Interviewer: The starting design is a 90-residue minibinder: SKVEEVRRKIERLADEMERDNPAFRTPEGRELMRRLYRRLREPEPDPNLKLQQLYIILRQVQEEFGGEMTPKQRREARELIRELEELMEQ

Its target is a putative transcriptional regulator from Salinispora: MYIWLVTSRRTTLRQALHRATGAMTAQQVADDVGWPVETTRLHLEELVGAQLAERVPGAPRGRGRPPMTYRATVGMDTAGPTQYRLLAGLLARTLREQPNGRALARDAGRAWASEQPTEAIDGAPLSRAATALTSRFEAHEFAPTSTVTGDRADITLWHCPFLDLIADHGDVICSLHDGMVDGITRAAAGTSVTAQLTAFPRPDSCRITLTRRTRRKD

Modelled complex:
Amino acid sequence: MYIWLVTSRRTTLRQALHRATGAMTAQQVADDVGWPVETTRLHLEELVGAQLAERVPGAPRGRGRPPMTYRATVGMDTAGPTQYRLLAGLLARTLREQPNGRALARDAGRAWASEQPTEAIDGAPLSRAATALTSRFEAHEFAPTSTVTGDRADITLWHCPFLDLIADHGDVICSLHDGMVDGITRAAAGTSVTAQLTAFPRPDSCRITLTRRTRRKD
Amino acid sequence: SKVEEVRRKIERLADEMERDNPAFRTPEGRELMRRLYRRLREPEPDPNLKLQQLYIILRQVQEEFGGEMTPKQRREARELIRELEELMEQ
Repeated sequence: MYIWLVTSRRTTLRQALHRATGAMTAQQVADDVGWPVETTRLHLEELVGAQLAERVPGAPRGRGRPPMTYRATVGMDTAGPTQYRLLAGLLARTLREQPNGRALARDAGRAWASEQPTEAIDGAPLSRAATALTSRFEAHEFAPTSTVTGDRADITLWHCPFLDLIADHGDVICSLHDGMVDGITRAAAGTSVTAQLTAFPRPDSCRITLTRRTRRKD
Repeated sequence: SKVEEVRRKIERLADEMERDNPAFRTPEGRELMRRLYRRLREPEPDPNLKLQQLYIILRQVQEEFGGEMTPKQRREARELIRELEELMEQ
């Protein structure tokens, strides 16, 4: 696990503003976070521009202009830090602990793939499936390369964007991925092509094997 | 089986590291060792996935705690990683 050294300036300043019982001057914020006041004011004004803080005129203190104070706006910073890896790991663990967790994961991957807009792709069913899989997994950072030979296509996925969850949750994560493969293949080629995902046949890749279905009619 | 043989070698290395190195008894070290032992002991019917899971976690141990290992333990970890790579390529 990497230790994140950077709490964003936005997060640090909003925490300081939330610690106060009322609005704070730039000097009060600077004292709280341990920064120079001019730097602190610059970043407080950046928060105001991003609608994460608001300016509030301070109480009058004699004849001078009231000091400017700042308060955090209502709501959370939608551009703030995320922890999707933790969330995904907890959900994957929960799913893995279900008796049918692999099947549920596969179904979720298929549903996701079927719900995406699909552009018409010209060509024979095998070429359509190979193109669709290559395009979709390129867009999601799987780094695909493909070869088509006769009645078979092989797509090598040189990266797994879920890799840091595989050690603990690979059974459901790879089942989810298998469902995505199946759903994309069916959307592109129906039942004319069979797709098989092999997880990590080599340490640096996964492979999708596409074959044209030649089953006779019953 | 060759997968079971490598699994046992990794478990022996883990036992040695936990015995010999106090760093694996810190909160961070205990969590990583717990994950490693779980991967070593939990059944996985897909042998390619099993090998990959062991490879990933052993690499994490080496990357996060390699400086805390003895030279012998580091050598053994590298050898086991290579064995895992060879098994996955077969």

How does the binder sit?

Designer: It has no reliably predicted position on the target. All the structures and binding outcomes we discuss are computed, not measured.

Interviewer: The first variant makes substitutions Q53H and I56V in the binder's third helix, with no established contacts to go on. Which way does predicted affinity shift?

Designer: Downward, by prediction. The placement stays uncertain, so contacts cannot say why.

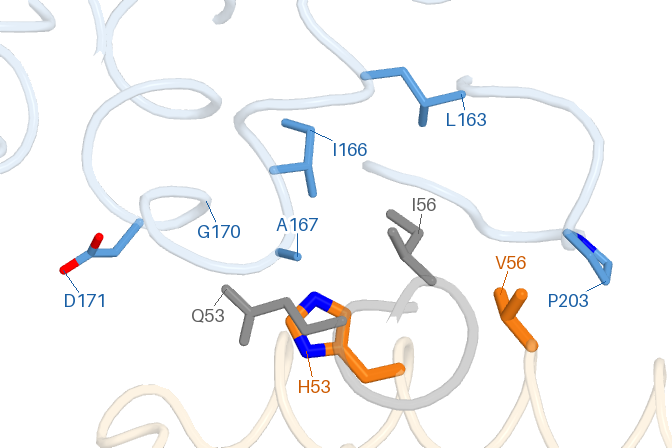
Q53H and I56V near target Leu163, Ile166 and Ala167, with old side chains gray, new ones orange and target residues blue. Only one of the repeated predictions is pictured each time, with dashes for its possible hydrogen bonds; some don't hold up in repeat predictions, and the text doesn't count them.

Interviewer: R39Q removes a charge with no known partner from helix 2. Tighter, looser or the same?

Designer: About the same predicted binding, still without a dependable pose. The starting design remains the incumbent, our best so far.

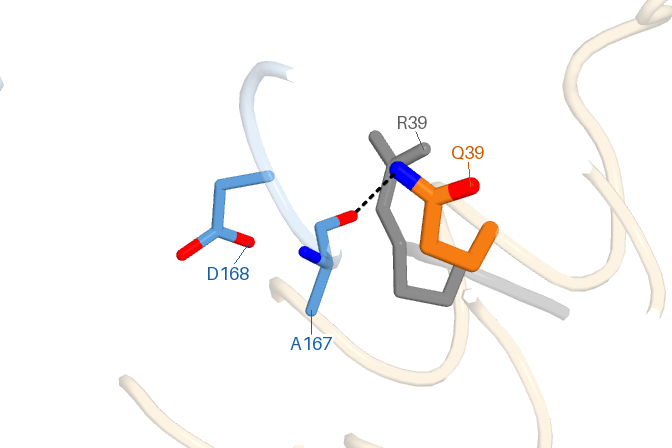
R39Q with target Ala167 and Asp168.

Interviewer: Is R39L with L49Y, in helices 2 and 3, predicted to bind weaker or stronger? Neither original residue has a settled contact.

Designer: Weaker, by prediction. The pose is unresolved, and neither substitution can be singled out.

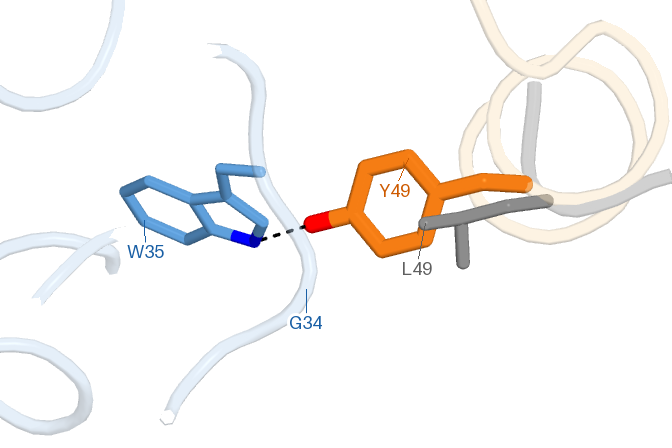
L49Y near target Gly34 and Trp35, with the old binder laid onto the new pose.

Interviewer: What is your verdict on E44N, which neutralizes a loop glutamate whose partners are unknown?

Designer: Unfavourable; predicted binding goes down. No trustworthy interface emerges to explain it.

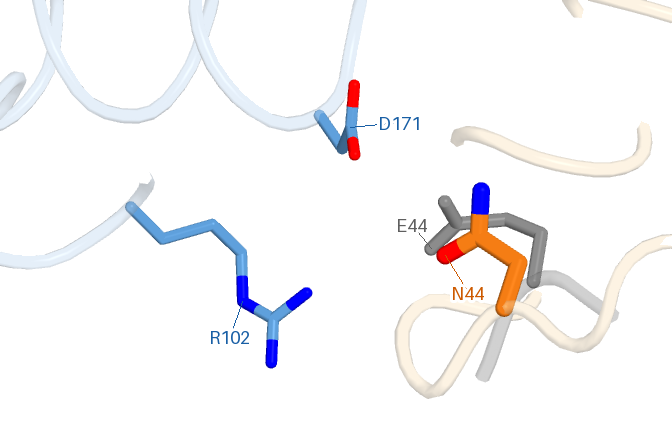
E44N with target Arg102 and Asp171.

Interviewer: Q52T shortens a helix 3 side chain, also without assigned contacts. Where does computed affinity move?

Designer: Likely in neither direction. The binder's position is still unclear, and the starting design stays.

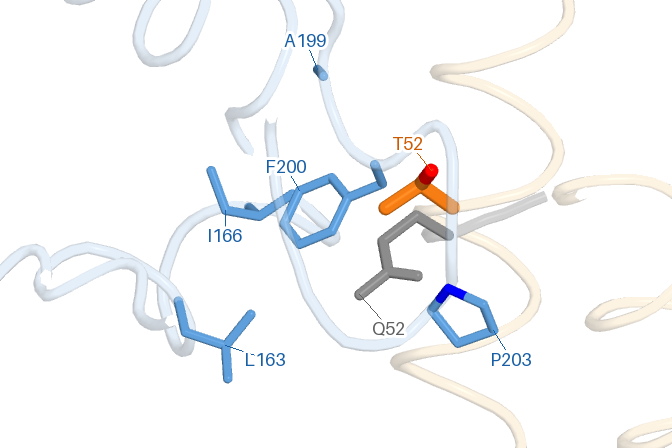
Q52T with target Leu163, Phe200 and Pro203.

Interviewer: I56L swaps a helix 3 isoleucine, with no defined partner, for its isomer. Tighter, looser or the same?

Designer: Tighter in the prediction, making this the incumbent. There is now a credible pose, with binder Leu56 against Leu163 and Ile166 on a target helix. Leucine branches farther from the backbone than isoleucine or valine and suits helices better, so both fit and helix stability may contribute.

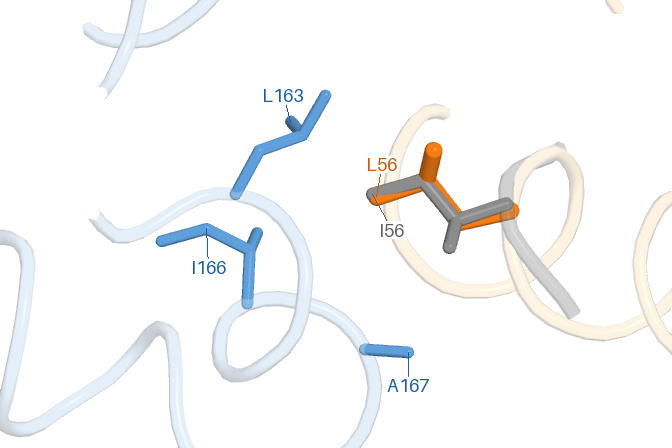
I56L with target Leu163, Ile166 and Ala167.

Interviewer: Next come Q52M and A77V. Binder Gln52 rests on target Phe200 and hydrogen-bonds to the backbone of target Pro203; binder Ala77, in helix 4, has no lasting contact. Weaker or stronger?

Designer: Much stronger, as modelled, and both carry forward. Binder Met52 lies against Phe200 and Pro203 in a target loop, while binder Val77 stays out of contact and binder Leu49 leaves target Phe200. Flexible, nonpolar methionine plausibly suits those rings, though its effect is not isolated.

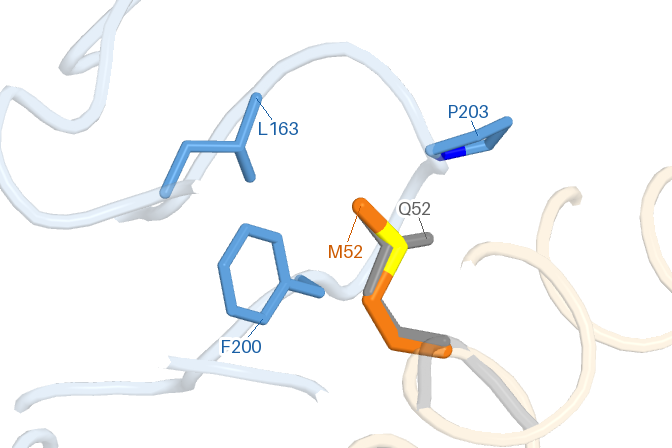
Q52M with target Leu163, Phe200 and Pro203.

Interviewer: How do you judge E89M in helix 4, where the glutamate only grazes target Pro201 and Arg202?

Designer: Neutral; predicted binding is about flat, so the incumbent stays. Methionine settles against target Arg202 and Pro203, but that added packing apparently counts for little.

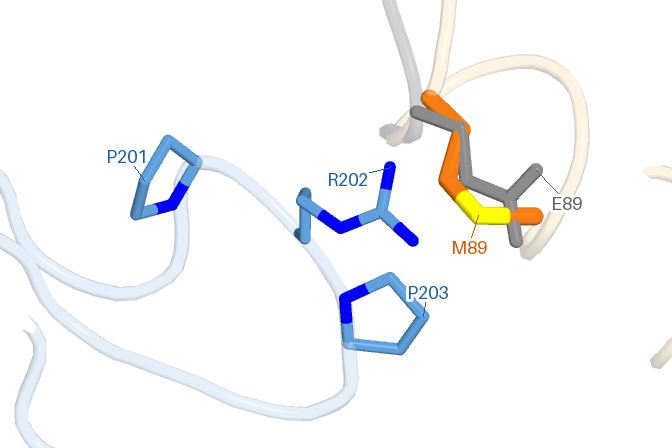
E89M with target Pro201, Arg202 and Pro203.

Interviewer: Consider R35M, R39Y and N48I. In binder helix 2, Arg35 forms a salt bridge with target Asp168, and Arg39 sits near the similarly charged target Arg96. In helix 3, Asn48 brushes the target from Thr198 to Pro201. Which way does expected affinity go?

Designer: Sharply downward, by prediction, and the binder no longer has a reliable placement. Losing the salt bridge may contribute, but three simultaneous substitutions obscure the cause.

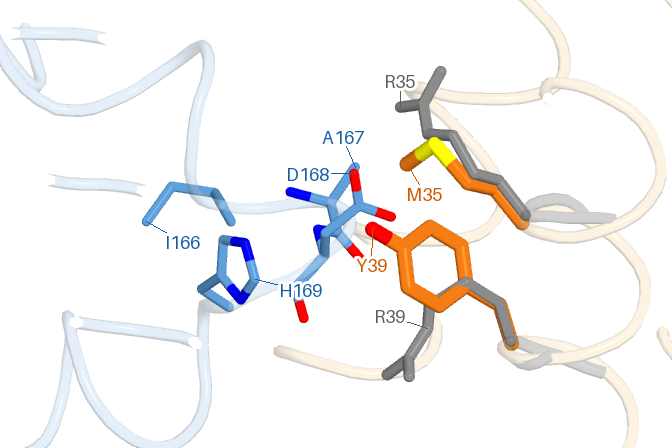
R39Y and R35M near target Ala167 and Asp168, with the variant laid onto the earlier design's pose.

Interviewer: R35E alone reverses the charge of the arginine paired with target Asp168. Tighter, looser or the same?

Designer: Looser, as modelled. Binder Glu35 finds no steady partner, and binder Ile57 leaves target Ala167. Binder Arg39 takes up a bridge to target Asp168, apparently without compensating. I infer that position 35 benefits from a positive charge facing that acid.

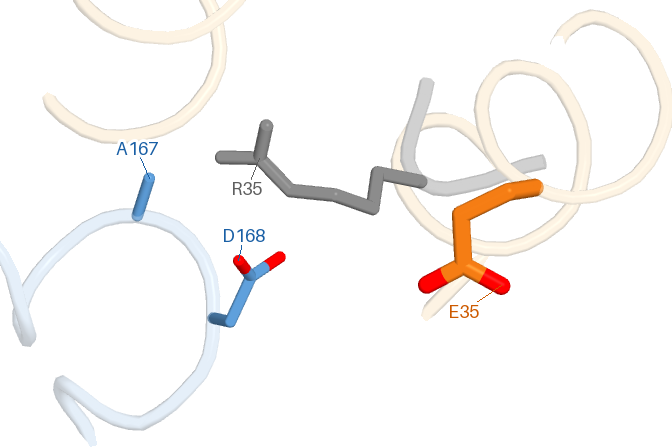
R35E with target Ala167 and Asp168.

Interviewer: Y55R and I57Y alter helix 3, where binder Tyr55 leans on target Pro203 and binder Ile57 on target Ala167. Weaker or stronger than the incumbent?

Designer: Weaker, in the prediction. Both replacements keep those partners, and binder Tyr57 adds a hydrogen bond to target Asp168. Further contacts appear elsewhere, so the contacts do not explain the decline.

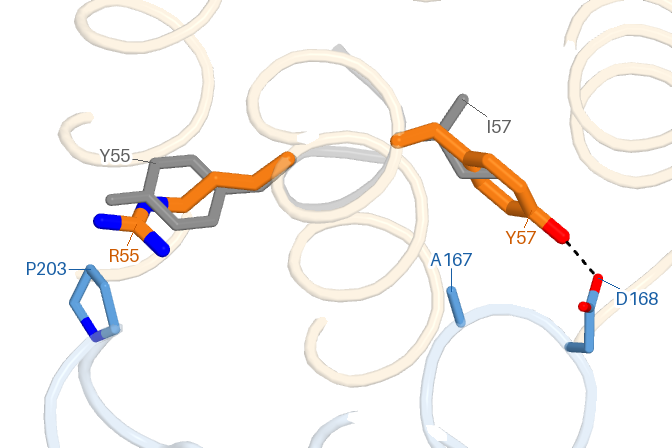
I57Y and Y55R with target Ala167, Asp168 and Pro203.

Interviewer: What about R39Y with E44P? Binder Arg39 is near target Arg96, while binder Glu44 bridges to target Arg102 but lies close to the target's negative Asp171.

Designer: Neutral; expected binding is roughly level, and neither is kept. Binder Tyr39 meets target Ala167 and Asp168, hydrogen-bonding to the latter, while Pro44 in the binder loop has no stable contact. Binder Asn48 and Leu49 gain contacts as Pro45, Gln53 and Ile57 lose some, so the changes may cancel.

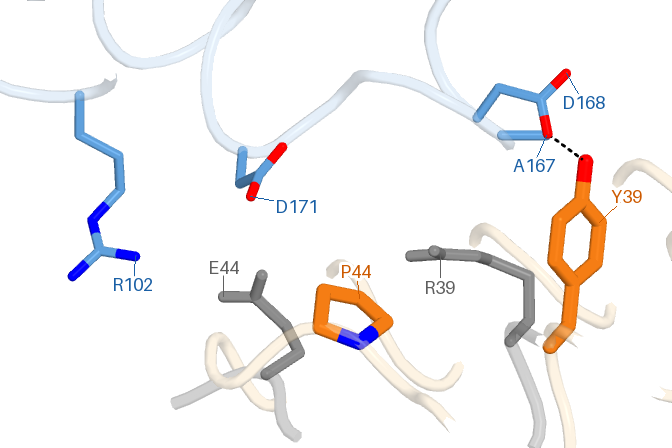
R39Y and E44P with target Arg102, Ala167, Asp168 and Asp171.

Interviewer: Take R35N, E63Y and E89R. Binder Arg35 pairs with target Asp168, binder Glu63 in helix 3 has no regular partner, and binder Glu89 skims target Pro201 and Arg202. Which direction?

Designer: Downward; predicted affinity drops a long way. Binder Asn35 and Tyr63 make no sustained contact, and binder Arg89 puts positive charge beside target Arg202. The lost bridge and new repulsion could both hurt, even though binder Arg39 again pairs with target Asp168.

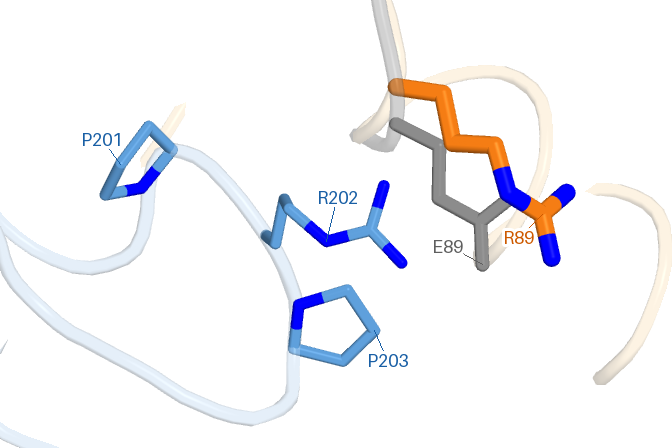
E89R with target Pro201, Arg202 and Pro203.

Interviewer: E44N and I57A replace the glutamate bridging to target Arg102 and the isoleucine touching target Ala167. Tighter, looser or the same?

Designer: Far looser, in the prediction. Binder Asn44 hardly reaches target Asp171, and binder Ala57 has no steady contact. E44N was also unfavourable alone in the starting design, and alanine may be too short to pack, so both could contribute.

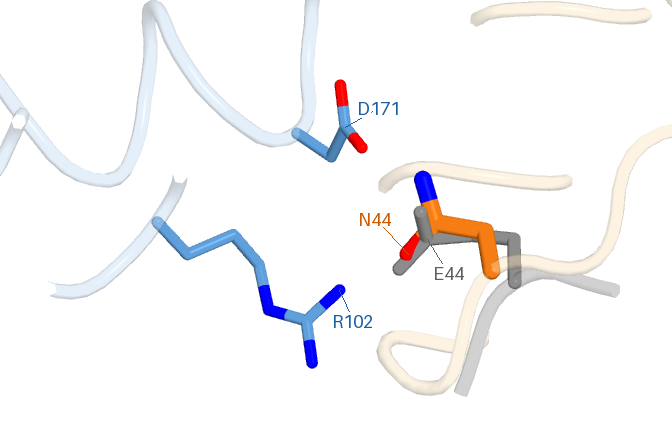
E44N with target Arg102 and Asp171.

Interviewer: Now E11M, E42H and E44S. Binder Glu11, in helix 1, has no consistent contact. In the binder loop, Glu42 grazes target Arg96, and Glu44 bridges to target Arg102 near target Asp171. Weaker or stronger?

Designer: Stronger, as computed, and all three join the incumbent. Binder Ser44 hydrogen-bonds to target Asp171, while binder Met11 and His42 have no steady partners. Binder Asn48 engages target Ala199 and Phe200, and binder Leu49 reaches target Cys174. Replacing a repelling acid with a small hydrogen-bond donor may outweigh the lost bridge, but serine cannot take sole credit.

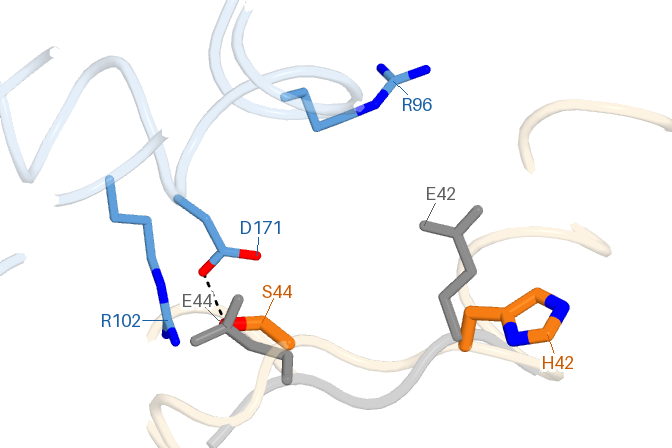
E44S and E42H with target Arg96, Arg102 and Asp171.

Interviewer: Your verdict on E85Y with E89D? These helix 4 glutamates now rest against target Pro203 and Arg202, respectively.

Designer: Neutral; computed binding hardly changes, so the incumbent holds. The tyrosine keeps the proline contact, and the aspartate forms a salt bridge with target Arg202. That pairing may only just repay the cost of shedding water.

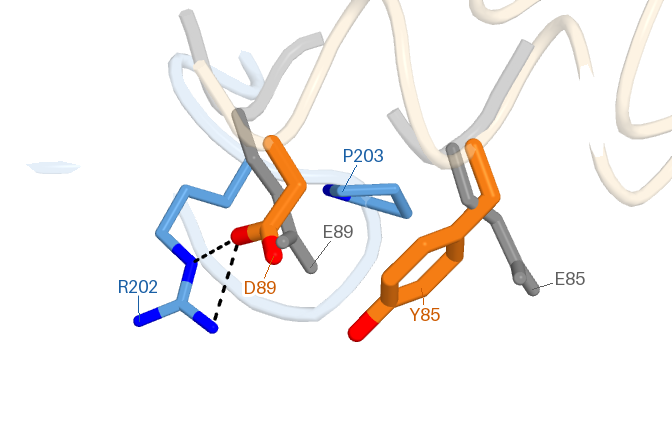
E85Y and E89D with target Arg202 and Pro203.

Interviewer: Where do R38E and L56H send modelled affinity? Binder Arg38, in helix 2, bridges to target Asp168 and sits near target Arg96. Binder Leu56 nestles against target Leu163, Ile166 and Ala167.

Designer: Steeply downward, by prediction. The glutamate loses the bridge and only brushes target Arg96, the histidine retains just target Ala167, and binder Tyr55 leaves target Pro203. A polar ring probably suits the hydrophobic patch poorly, though the charge reversal may matter too.

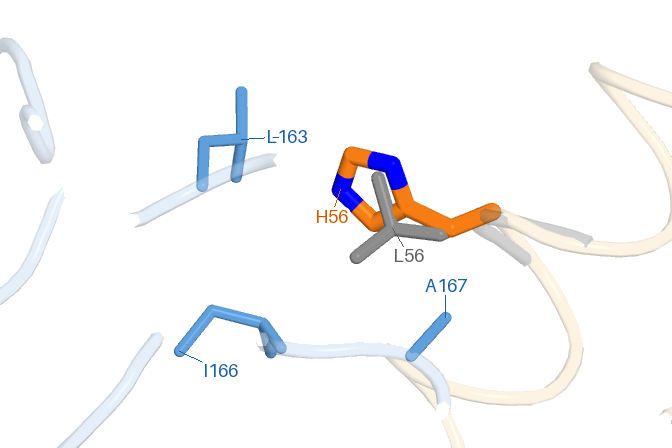
L56H with target Leu163, Ile166 and Ala167.

Interviewer: R39Y comes with I57E. Binder Arg39 lightly touches target Ala167, and binder Ile57 packs against it. Tighter, looser or the same?

Designer: Much looser, as modelled. Binder Tyr39 packs and hydrogen-bonds with target Ala167 and Asp168. Binder Glu57 keeps the alanine contact but brings negative charge near target Asp168. Since R39Y was tolerated alongside E44P, that repulsion is the likelier cause.

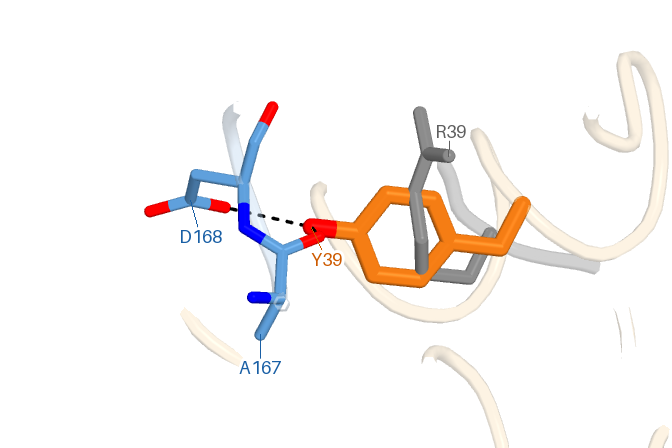
R39Y with target Ala167 and Asp168.

Interviewer: Which design is best overall?

Designer: The one carrying E11M, E42H, E44S, Q52M, I56L and A77V, which has a confidently modelled interface and is predicted to bind far better than the start: SKVEEVRRKIMRLADEMERDNPAFRTPEGRELMRRLYRRLRHPSPDPNLKLMQLYLILRQVQEEFGGEMTPKQRREVRELIRELEELMEQ

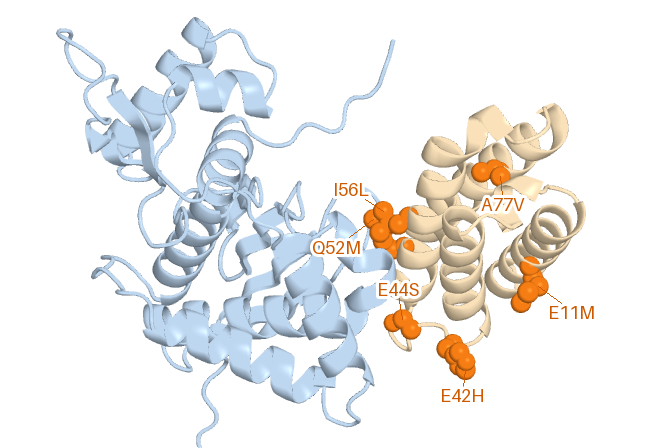
The final complex, with the target pale blue, the binder pale orange and side chains that differ from the start as orange spheres.

Interviewer: What does this target want from a binder?

Designer: The predictions favor a largely nonpolar face on binder helix 3. Its Leu56 covers target Leu163, Ile166 and Ala167, and is the only gain traced to a single substitution. Its Met52 meets target Phe200 and Pro203, its Leu49 reaches target Cys174 and Phe200, and its Ile57 rests on target Ala167. Binder Tyr55, Glu85 and Met88 also gather around target Pro203.

Around that face, they favor matched polar groups: binder Arg35 and Arg38 for target Asp168, binder Asn48 and Gln53 for the target backbone, and possibly a small hydroxyl at binder position 44 for target Asp171.

They disfavor losing binder Arg35 or placing asparagine at 44. Combined substitutions also suggest avoiding acids at binder positions 38 and 57, histidine at 56, alanine at 57 and arginine at 89. Added contacts alone do not guarantee tighter predicted binding.